# Redesigning an antibody Fv against a CheY-like receiver domain

The starting design is an antibody Fv set against the CheY-like receiver domain of a Thermodesulfobacteriota response regulator that also contains AAA-type ATPase and DNA-binding domains. All structures and binding outcomes here are computed, not measured.

Target: MSARTILIIEDEMHMRRFLGTLFEMAGFEPLLARNGEEGIKAARTRKPGIILLDMMMPRQGGLVTYRQLKTEPDLAAIPVVVLSGVPRDTALHALPMLSAIHGFPLSEPEAYLEKPPKPDELVPLIERIMLERDAARAGNNTLPAP

Starting design: VH: DVQLQESGPSLVKPSQTLSLTCSVTGDSVTRHFWSWIRKFPGNRLEYMGYVSSSGSIYYNPSLKSRISITRDTSKNQYYLDLNSVTTEDTATYYCANSTGGYWGQGTLVTVSA VL: DIVLTQSPATLSVTPGNSVSLSCRASQSVSDNLHWYQQKSHESPRLLIKFASLRESGIPSRFSGSGSGTDFTLSINSVETEDFGMYFCQQKISDPTTFGGGTKLEIK

Computed backbone of the complex, before any changes:
């Protein structure tokens, strides 16, 4: 999966379209989804190289969407970066608890960033994650660890 | 400024291969997704496929057995080959970046005996 | 494939009046709907990306709205240079598809 396609799952219109423009300018093909249902459907059809997920989505829940992305066999290998308005420690505690309560083992996201994201930190992070994934799939471990 | 320019023959015989070149100036062919799109008589647009910034390829399933898209990063060009053409492949062919902000001028290719 | 249905097929307008062009998708495309203008003998020109974001250099009389399945391109106070074809495009599902177009012509 070396294509530079990024799926952005974000319910707030201005942030969603801002992120779309940001990654378009960075040479990605952005795909925008307003909620988890649209996001899952887009992931199934387009198999993006990476997913940027807003954990603060009401009703559909970022955690519910994350669980679905990681439990569906054809989607589980797609790296997920989480954006959230809650502190990192709070969000990361919720994932293990949700896994234990529902009996579903969930891996941690590739990265977690607080909103509002800084563009000069977000884009390089996304590029690094994709580069490391491509190196791991090729069996090449020469890329430096963060 | 980014500019795209299609080049290739304007007339191709049925059963032959249609071959077009897109020359890109003002940006690198490795920075974006680059597409081929064609417009049939009657104003119908068809997306043919792309080469990604990383070199990955996508083809429209309707063309998959006949289409090839390649690129040459040293010449900053990418290419379209469409095999086994028929008169139904008569169209104006455009190269474009996949965001749609930059298009070539288009080249009319007529398939006729 | 996602089908984009544009209406009307032809729209006749006197310069100075405002118009709205419709694009309906056969299933949700979220915000991944883009609008193009194509004048005779020219290449398509991107007007609106992601349903509502005007491309750089596009006059403010052009605006887009909608999300999901129903989208509108509005042209406030049409000018003579606005006549031509208008196409919508979805980019959420492969293959990406275009609508059949709306011809905007002088009344």
């Amino acid at each position: 999966m070396s294509a530079r396609t990024i799926l952005i799952i974000e319910d707030e219109m201005h942030m969603r379209r801002f992120l779309g423009t940001l990654f378009e300018m960075a040479g990605f093909e952005p795909l925008l989804a307003r909620n988890g249902e649209e996001g899952i459907k887009a992931a199934r059809t387009r198999k993006p190289g990476i997913i940027l997920l807003d954990m603060m989505m009401p009703r559909q829940g970022g955690l519910v969407t994350y669980r679905q992305l990681k439990t569906e066999p054809d989607l589980a290998a797609i790296p997920v970066v989480v954006l959230s308005g809650v502190p990192r420690d709070t969000a990361l505690h919720a994932l293990p608890m949700l896994s234990a309560i529902h009996g579903f083992p969930l891996s941690e996201p590739e990265a977690y960033l607080e909103k509002p994201p800084k563009p000069d930190e977000l884009v390089p992070l996304i590029e690094r994650i994709m580069l490391e994934r491509d190196a791991a799939r090729a069996g090449n471990n020469t890329l430096p660890a963060p | 400024d980014v500019q795209l320019q299609e080049s290739g023959p304007s007339l191709v015989k049925p059963s032959q291969t249609l071959s077009l070149t897109c020359s890109v100036t003002g940006d690198s062919v490795t920075r974006h997704f680059w597409s081929w799109i064609r417009k049939f008589p009657g104003n119908r647009l068809e997306y043919m496929g792309y080469v990604s910034s990383s070199g990955s390829i996508y083809y429209n399933p309707s063309l998959k057995s006949r289409i090839s898209i390649t690129r040459d990063t040293s010449k900053n060009q990418y290419y379209l080959d469409l095999n086994s053409v028929t008169t139904e492949d008569t169209a104006t062919y455009y190269c474009a970046n996949s965001t749609g902000g930059y298009w070539g001028q288009g080249t009319l290719v007529t398939v006729s005996a | 494939d996602i089908v984009l249905t544009q209406s009307p097929a032809t729209l006749s307008v006197t310069p100075g009046n405002s118009v709205s062009l419709s694009c309906r998708a056969s299933q949700s495309v979220s915000d991944n709907l883009h609008w193009y203008q194509q004048k005779s003998h020219e290449s398509p020109r991107l007007l609106i990306k992601f349903a509502s974001l005007r491309e750089s250099g596009i006059p403010s009389r052009f605006s887009g709205s909608g999300s999901g399945t129903d989208f509108t391109l509005s042209i406030n106070s049409v000018e003579t240079e606005d006549f031509g074809m208008y196409f919508c495009q979805q980019k959420i599902s492969d293959p990406t598809t275009f609508g059949g177009g709306t011809k905007l012509e002088i009344k």

Numbering is sequential along each chain. Binder residues carry HC (heavy chain) or LC (light chain), and all others belong to the target.

The light chain supplies most of the interface. LC Asp31 forms salt bridges with target Arg16 and Arg17, and LC Phe50, LC Ser52 and LC Leu53 also gather around Arg17. LC Ser30 and LC Asn32 hydrogen-bond to the backbone of Leu32, while LC Lys49 pairs with Glu24 and LC Asp94 with Arg46. HC Phe33 lies against Arg4 and Glu29, and HC Thr99 against Glu24.

## Trial 1

Consider HC Thr99His + LC Asn32Phe. Relative to the starting design, predicted affinity is sharply lowered, and the pair is dropped.

HC Thr99 rests against Glu24, and LC Asn32 fits against Leu32 while bonding to its backbone. Both replacements add bulk, and a phenylalanine side chain cannot make that hydrogen bond. The variant has no reliable pose, so these remain possible causes only.

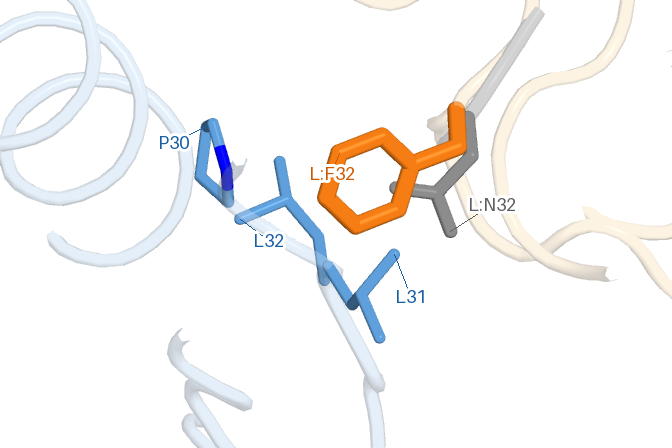
LC Asn32Phe is overlaid on the earlier pose, with the old side chain gray, the new one orange, and target Pro30, Leu31 and Leu32 blue. Dashes in these pictures mark polar contacts in a single prediction; the description keeps to bonds found in a majority of the models.

## Trial 2

The LC Ser93Glu variant shows better predicted binding and becomes the working design.

The serine only grazes Arg46, and the glutamate lightly reaches Lys41, Thr45 and Arg46. No salt bridge appears, but a negative charge plausibly suits this basic stretch of helix. Elsewhere, LC Ser28 gains a hydrogen bond to Arg34, and LC Ile92 loses its packing against Leu31.

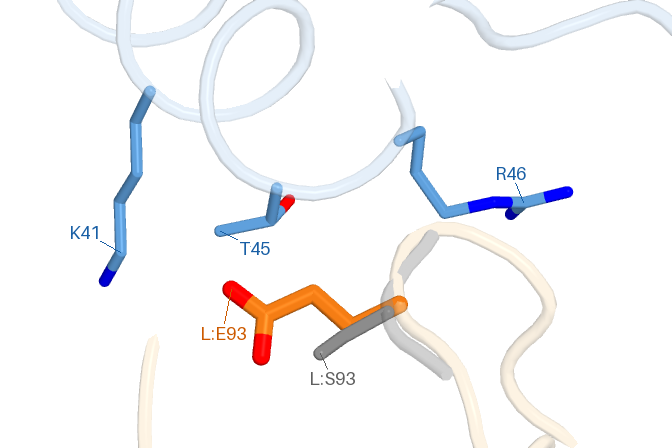
LC Ser93Glu is shown with target Lys41, Thr45 and Arg46.

## Trial 3

There is reason to expect that HC Tyr50Asn + LC Asp31Glu makes binding much weaker. The working design stands.

LC Asp31 sits against Arg16, Arg17 and Leu32, pairing with the arginines. Glutamate keeps the charge but holds it one carbon farther out, which may spoil the fit. HC Tyr50 has no lasting target contact, though its ring could support the binder's loops. Without a dependable pose, neither explanation can be checked.

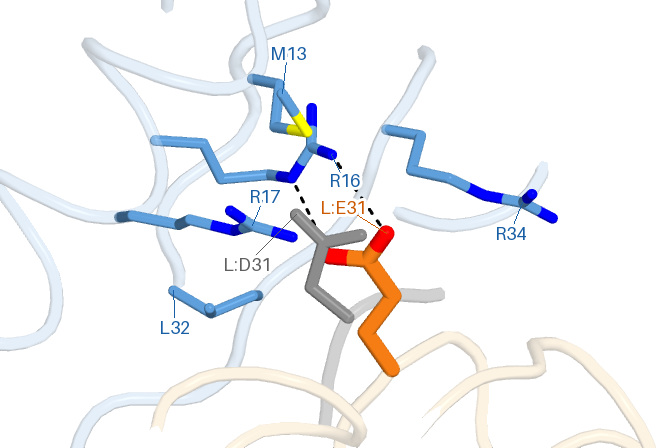
LC Asp31Glu is shown among target Met13, Arg16, Arg17, Leu32 and Arg34.

## Trial 4

As a result of LC Asn32Val + LC Glu93Tyr, much predicted affinity is lost. Neither replacement is kept.

Valine lacks the amide that bonds to the Leu32 backbone, and tyrosine removes the negative charge near Lys41 and Arg46. Either could matter, but the variant cannot be placed on the target with confidence.

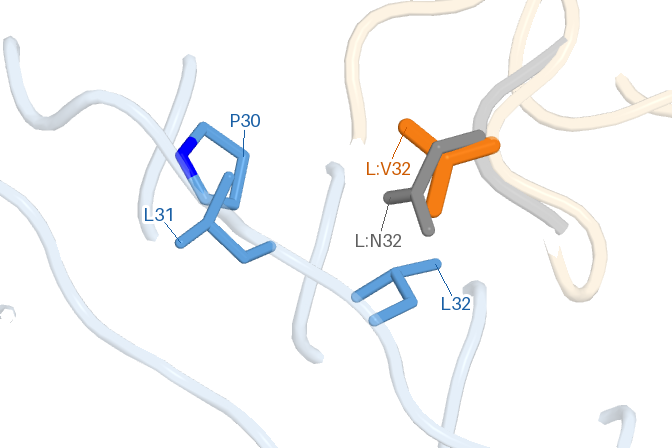
LC Asn32Val is overlaid on the earlier pose beside target Pro30, Leu31 and Leu32.

## Trial 5

Consider HC Trp34Tyr + HC Gly101Arg + LC Ala51Val. Relative to the working design, predicted affinity is raised, and all three are carried forward.

LC Ala51 hardly reaches Arg17, whereas the larger valine packs against it. Neither heavy-chain position holds a steady target contact before or after. LC Lys91 gains a salt bridge to Glu24, LC Ser67 bonds to Arg34, and LC Ile92 returns to Leu31. In exchange, LC Ser30 loses a bond to the Arg34 backbone, and LC Asp31 its packing against Arg16. The valine offers the most direct explanation, but its share is not isolated.

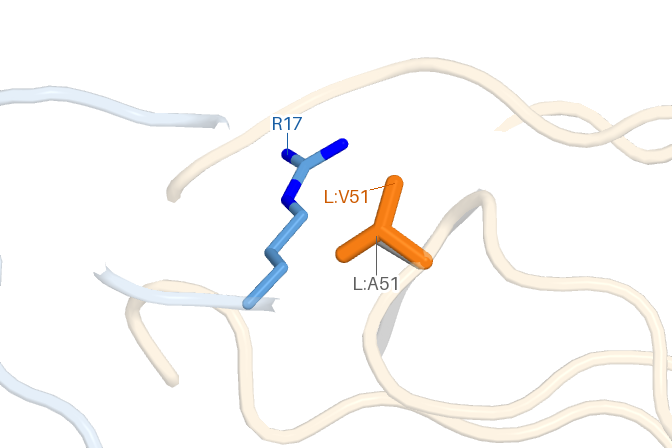
LC Ala51Val is shown beside target Arg17.

## Trial 6

The LC Ser52Asn + LC Leu53Thr + LC Glu93Ser variant shows far poorer predicted binding and is set aside.

LC Asn52 keeps the hydrogen bond to Arg17 and adds packing, but LC Thr53 gives up leucine's contact with that arginine and merely brushes Thr21. LC Ser93 undoes the replacement favored in trial 2. The salt bridge from LC Lys91 to Glu24 also goes, while HC Ser98 gains a hydrogen bond to Glu29. The lost packing and charge interactions probably outweigh the additions.

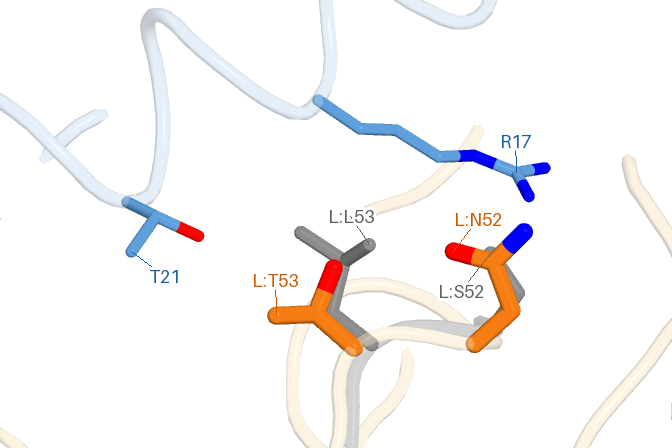
LC Ser52Asn + LC Leu53Thr is shown with target Arg17 and Thr21.

## Trial 7

There is reason to expect that HC Ser54Gly + HC Thr99Arg + LC Ser30Gly makes binding much weaker. None is adopted.

In the working design, HC Ser54 touches Met1, HC Thr99 touches Glu24, and LC Ser30 hydrogen-bonds to Glu38 and the Leu32 backbone. The glycines remove hydroxyls and may loosen their loops, while arginine may be too long despite a charge that complements Glu24. No trustworthy pose emerges to separate these ideas.

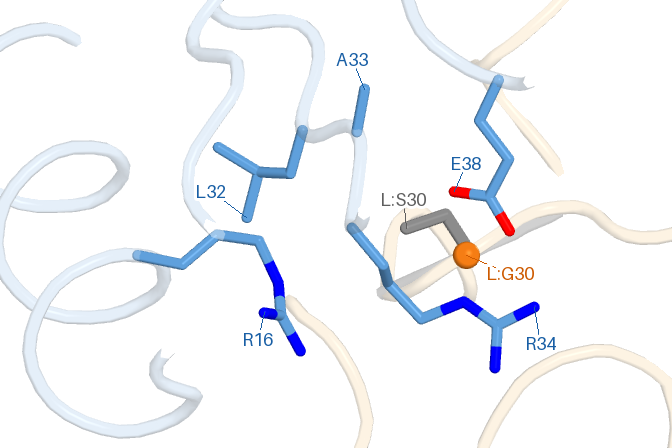
LC Ser30Gly is shown with target Arg16, Leu32, Ala33, Arg34 and Glu38.

## Trial 8

As a result of HC Phe33Ala + LC Ser30Trp, modelled affinity falls steeply. The working design is unchanged.

Alanine removes the ring that lies against Arg4 and Glu29, and tryptophan puts a large ring where serine bonds to Leu32 and Glu38. A gap at one site and crowding at the other are plausible, although the variant's placement is uncertain.

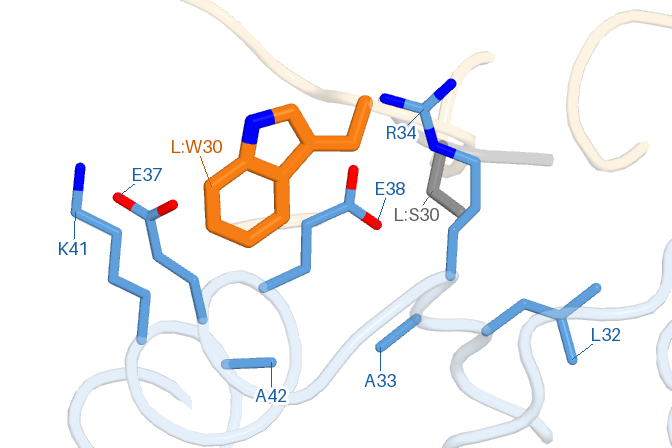
LC Ser30Trp is shown with target residues including Leu32, Arg34, Glu38 and Lys41.

## Trial 9

Consider HC Phe33Tyr + LC Ser30Met. Relative to the working design, predicted affinity is greatly lowered, so the pair is discarded.

Tyrosine preserves the ring that meets Arg4 and Glu29, whereas methionine cannot reproduce serine's hydrogen bonding. Suspicion therefore leans toward the loss of LC Ser30, but with no reliable pose, the added tyrosine hydroxyl cannot be cleared.

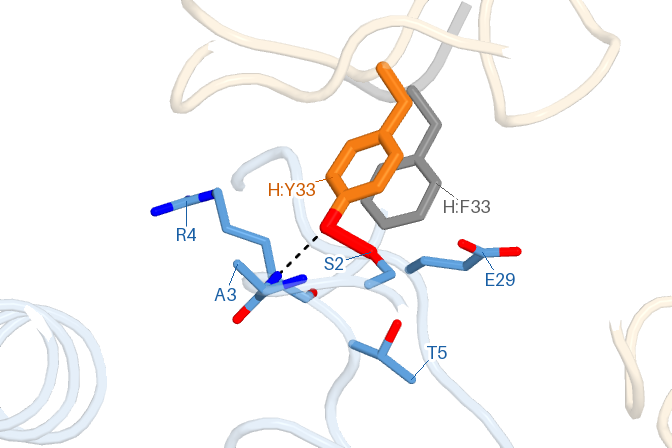
HC Phe33Tyr is shown with target Ser2, Ala3, Arg4, Thr5 and Glu29.

## Trial 10

The HC Ser54Gly + LC Thr96Lys variant shows better computed binding, and both replacements join the working design.

LC Thr96 has no persistent target contact, but lysine reaches Glu29 and forms a salt bridge. That may outweigh its closeness to the like-charged Arg46. HC Gly54 trades serine's packing against Met1 for faint contact with Met1 and Ser2. Its acceptance here suggests that the loss in trial 7 owes more to the other replacements.

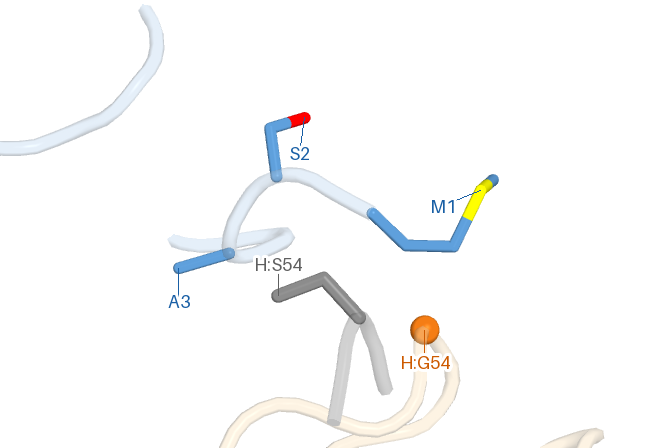
HC Ser54Gly is shown beside target Met1, Ser2 and Ala3.

## Trial 11

There is reason to expect that LC Ser30Asn + LC Asp94Thr makes binding far weaker. Neither is retained.

LC Asn30 preserves the bonds to Leu32 and Glu38 and adds packing against Glu38. LC Thr94 removes a negative charge near Glu29, but swaps the Arg46 salt bridge for simple packing. Hydrogen bonds from LC Ser28 to Glu38 and from LC Ser67 to Arg34 also disappear. The missing salt bridge is a likely contributor, though the asparagine may disturb its neighbors.

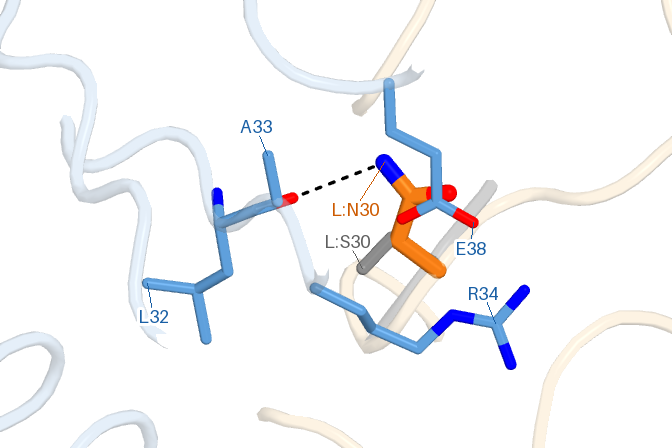
LC Ser30Asn is shown with target Leu32, Ala33, Arg34 and Glu38.

## Trial 12

As a result of LC Asp31Asn, a great deal of predicted affinity is lost. The aspartate stays.

This lone replacement keeps the size and removes the charge. Salt bridges to Arg16 and Arg17 and packing against Leu32 give way to a hydrogen bond with Arg16 and contact with Arg34. LC Val51 and LC Ser52 lose their hold on Arg17, and LC Ser28 its bond to Glu38. The carboxylate thus appears to position Arg17 for other binder residues as well as attracting it.

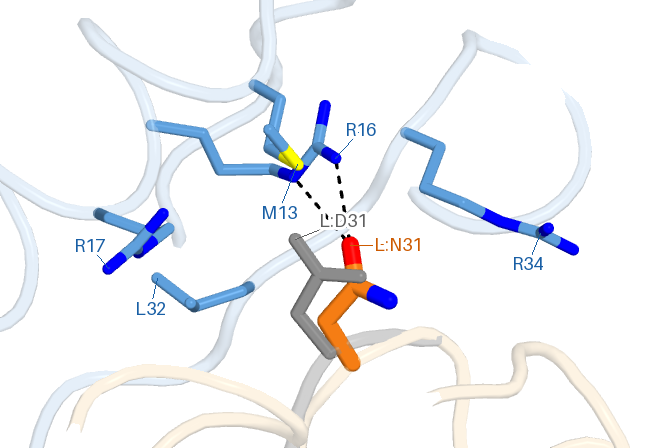
LC Asp31Asn is shown among target Met13, Arg16, Arg17, Leu32 and Arg34.

## Trial 13

Consider HC Thr99Arg + LC Ser52Lys + LC Asp94Gln. Predicted affinity drops far below that of the working design, which stands.

Lysine puts a positive charge where serine bonds to Arg17, glutamine cannot form the Arg46 salt bridge, and arginine adds bulk near Glu24. Each makes the binder more positive, which may suit this arginine-rich surface poorly, but no credible pose is available to show it.

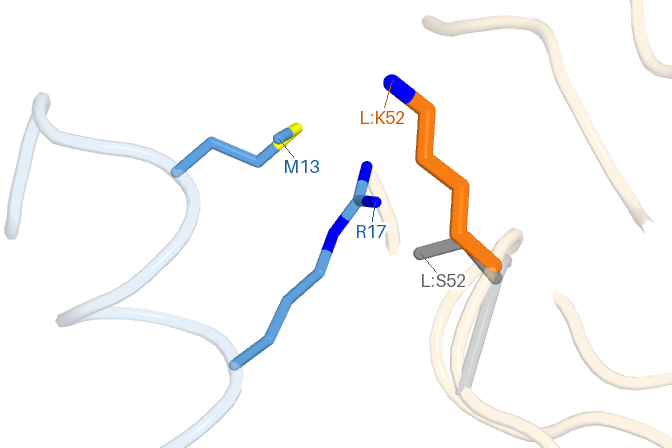
LC Ser52Lys is overlaid on the earlier pose beside target Met13 and Arg17.

## Trial 14

The LC Asn32Ser + LC Ser52Asn + LC Leu53Ile variant shows much poorer predicted binding and is not kept.

Arg17 remains engaged: LC Asn52 keeps the hydrogen bond and adds packing, and LC Ile53 packs there as leucine does. The shorter LC Ser32, however, loses the backbone bond to Leu32 and scarcely meets it. That is the clearest loss, although the accompanying replacements may contribute.

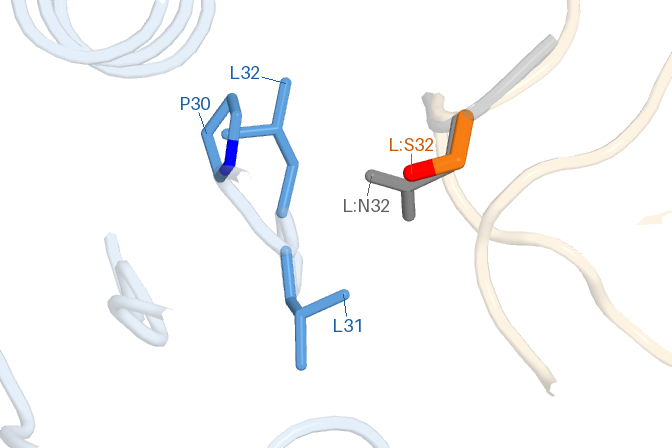
LC Asn32Ser is shown with target Pro30, Leu31 and Leu32.

## The final design

The best design carries HC Trp34Tyr + HC Ser54Gly + HC Gly101Arg + LC Ala51Val + LC Ser93Glu + LC Thr96Lys. It is predicted to bind far better than the start, with a confidently modelled interface.

Final design: VH: DVQLQESGPSLVKPSQTLSLTCSVTGDSVTRHFYSWIRKFPGNRLEYMGYVSSGGSIYYNPSLKSRISITRDTSKNQYYLDLNSVTTEDTATYYCANSTGRYWGQGTLVTVSA VL: DIVLTQSPATLSVTPGNSVSLSCRASQSVSDNLHWYQQKSHESPRLLIKFVSLRESGIPSRFSGSGSGTDFTLSINSVETEDFGMYFCQQKIEDPKTFGGGTKLEIK

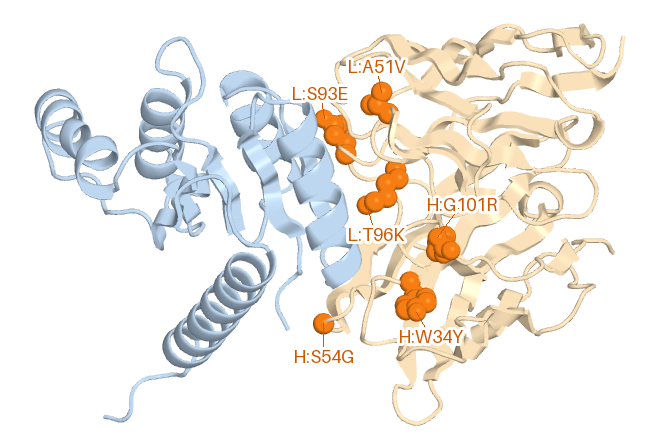
The final complex is shown with the target pale blue, the binder pale orange, and side chains that differ from the start as orange spheres.

## What this target wants

The predictions favor charges matched patch by patch. Single replacements give the firmest evidence: aspartate at LC 31 for Arg16 and Arg17, and glutamate at LC 93 near Lys41 and Arg46. Contacts and combined replacements also support LC Asp94 opposite Arg46, LC Lys49 and LC Lys91 opposite Glu24, and LC Lys96 opposite Glu29.

Around those charges, the favored design keeps compact hydrogen-bonding residues, LC Ser30 and LC Asn32, along the Leu32 backbone. It surrounds Arg17 with nonpolar LC Phe50, LC Val51 and LC Leu53 plus the small polar LC Ser52, and retains HC Phe33 and HC Thr99 for packing.

The predictions argue most clearly against neutralizing LC Asp31. Less certainly, because these changes come only in combinations, they disfavor replacing LC Ser30 or LC Asn32, removing the charge of LC Asp94, enlarging HC Thr99, and placing a positive side chain beside Arg17.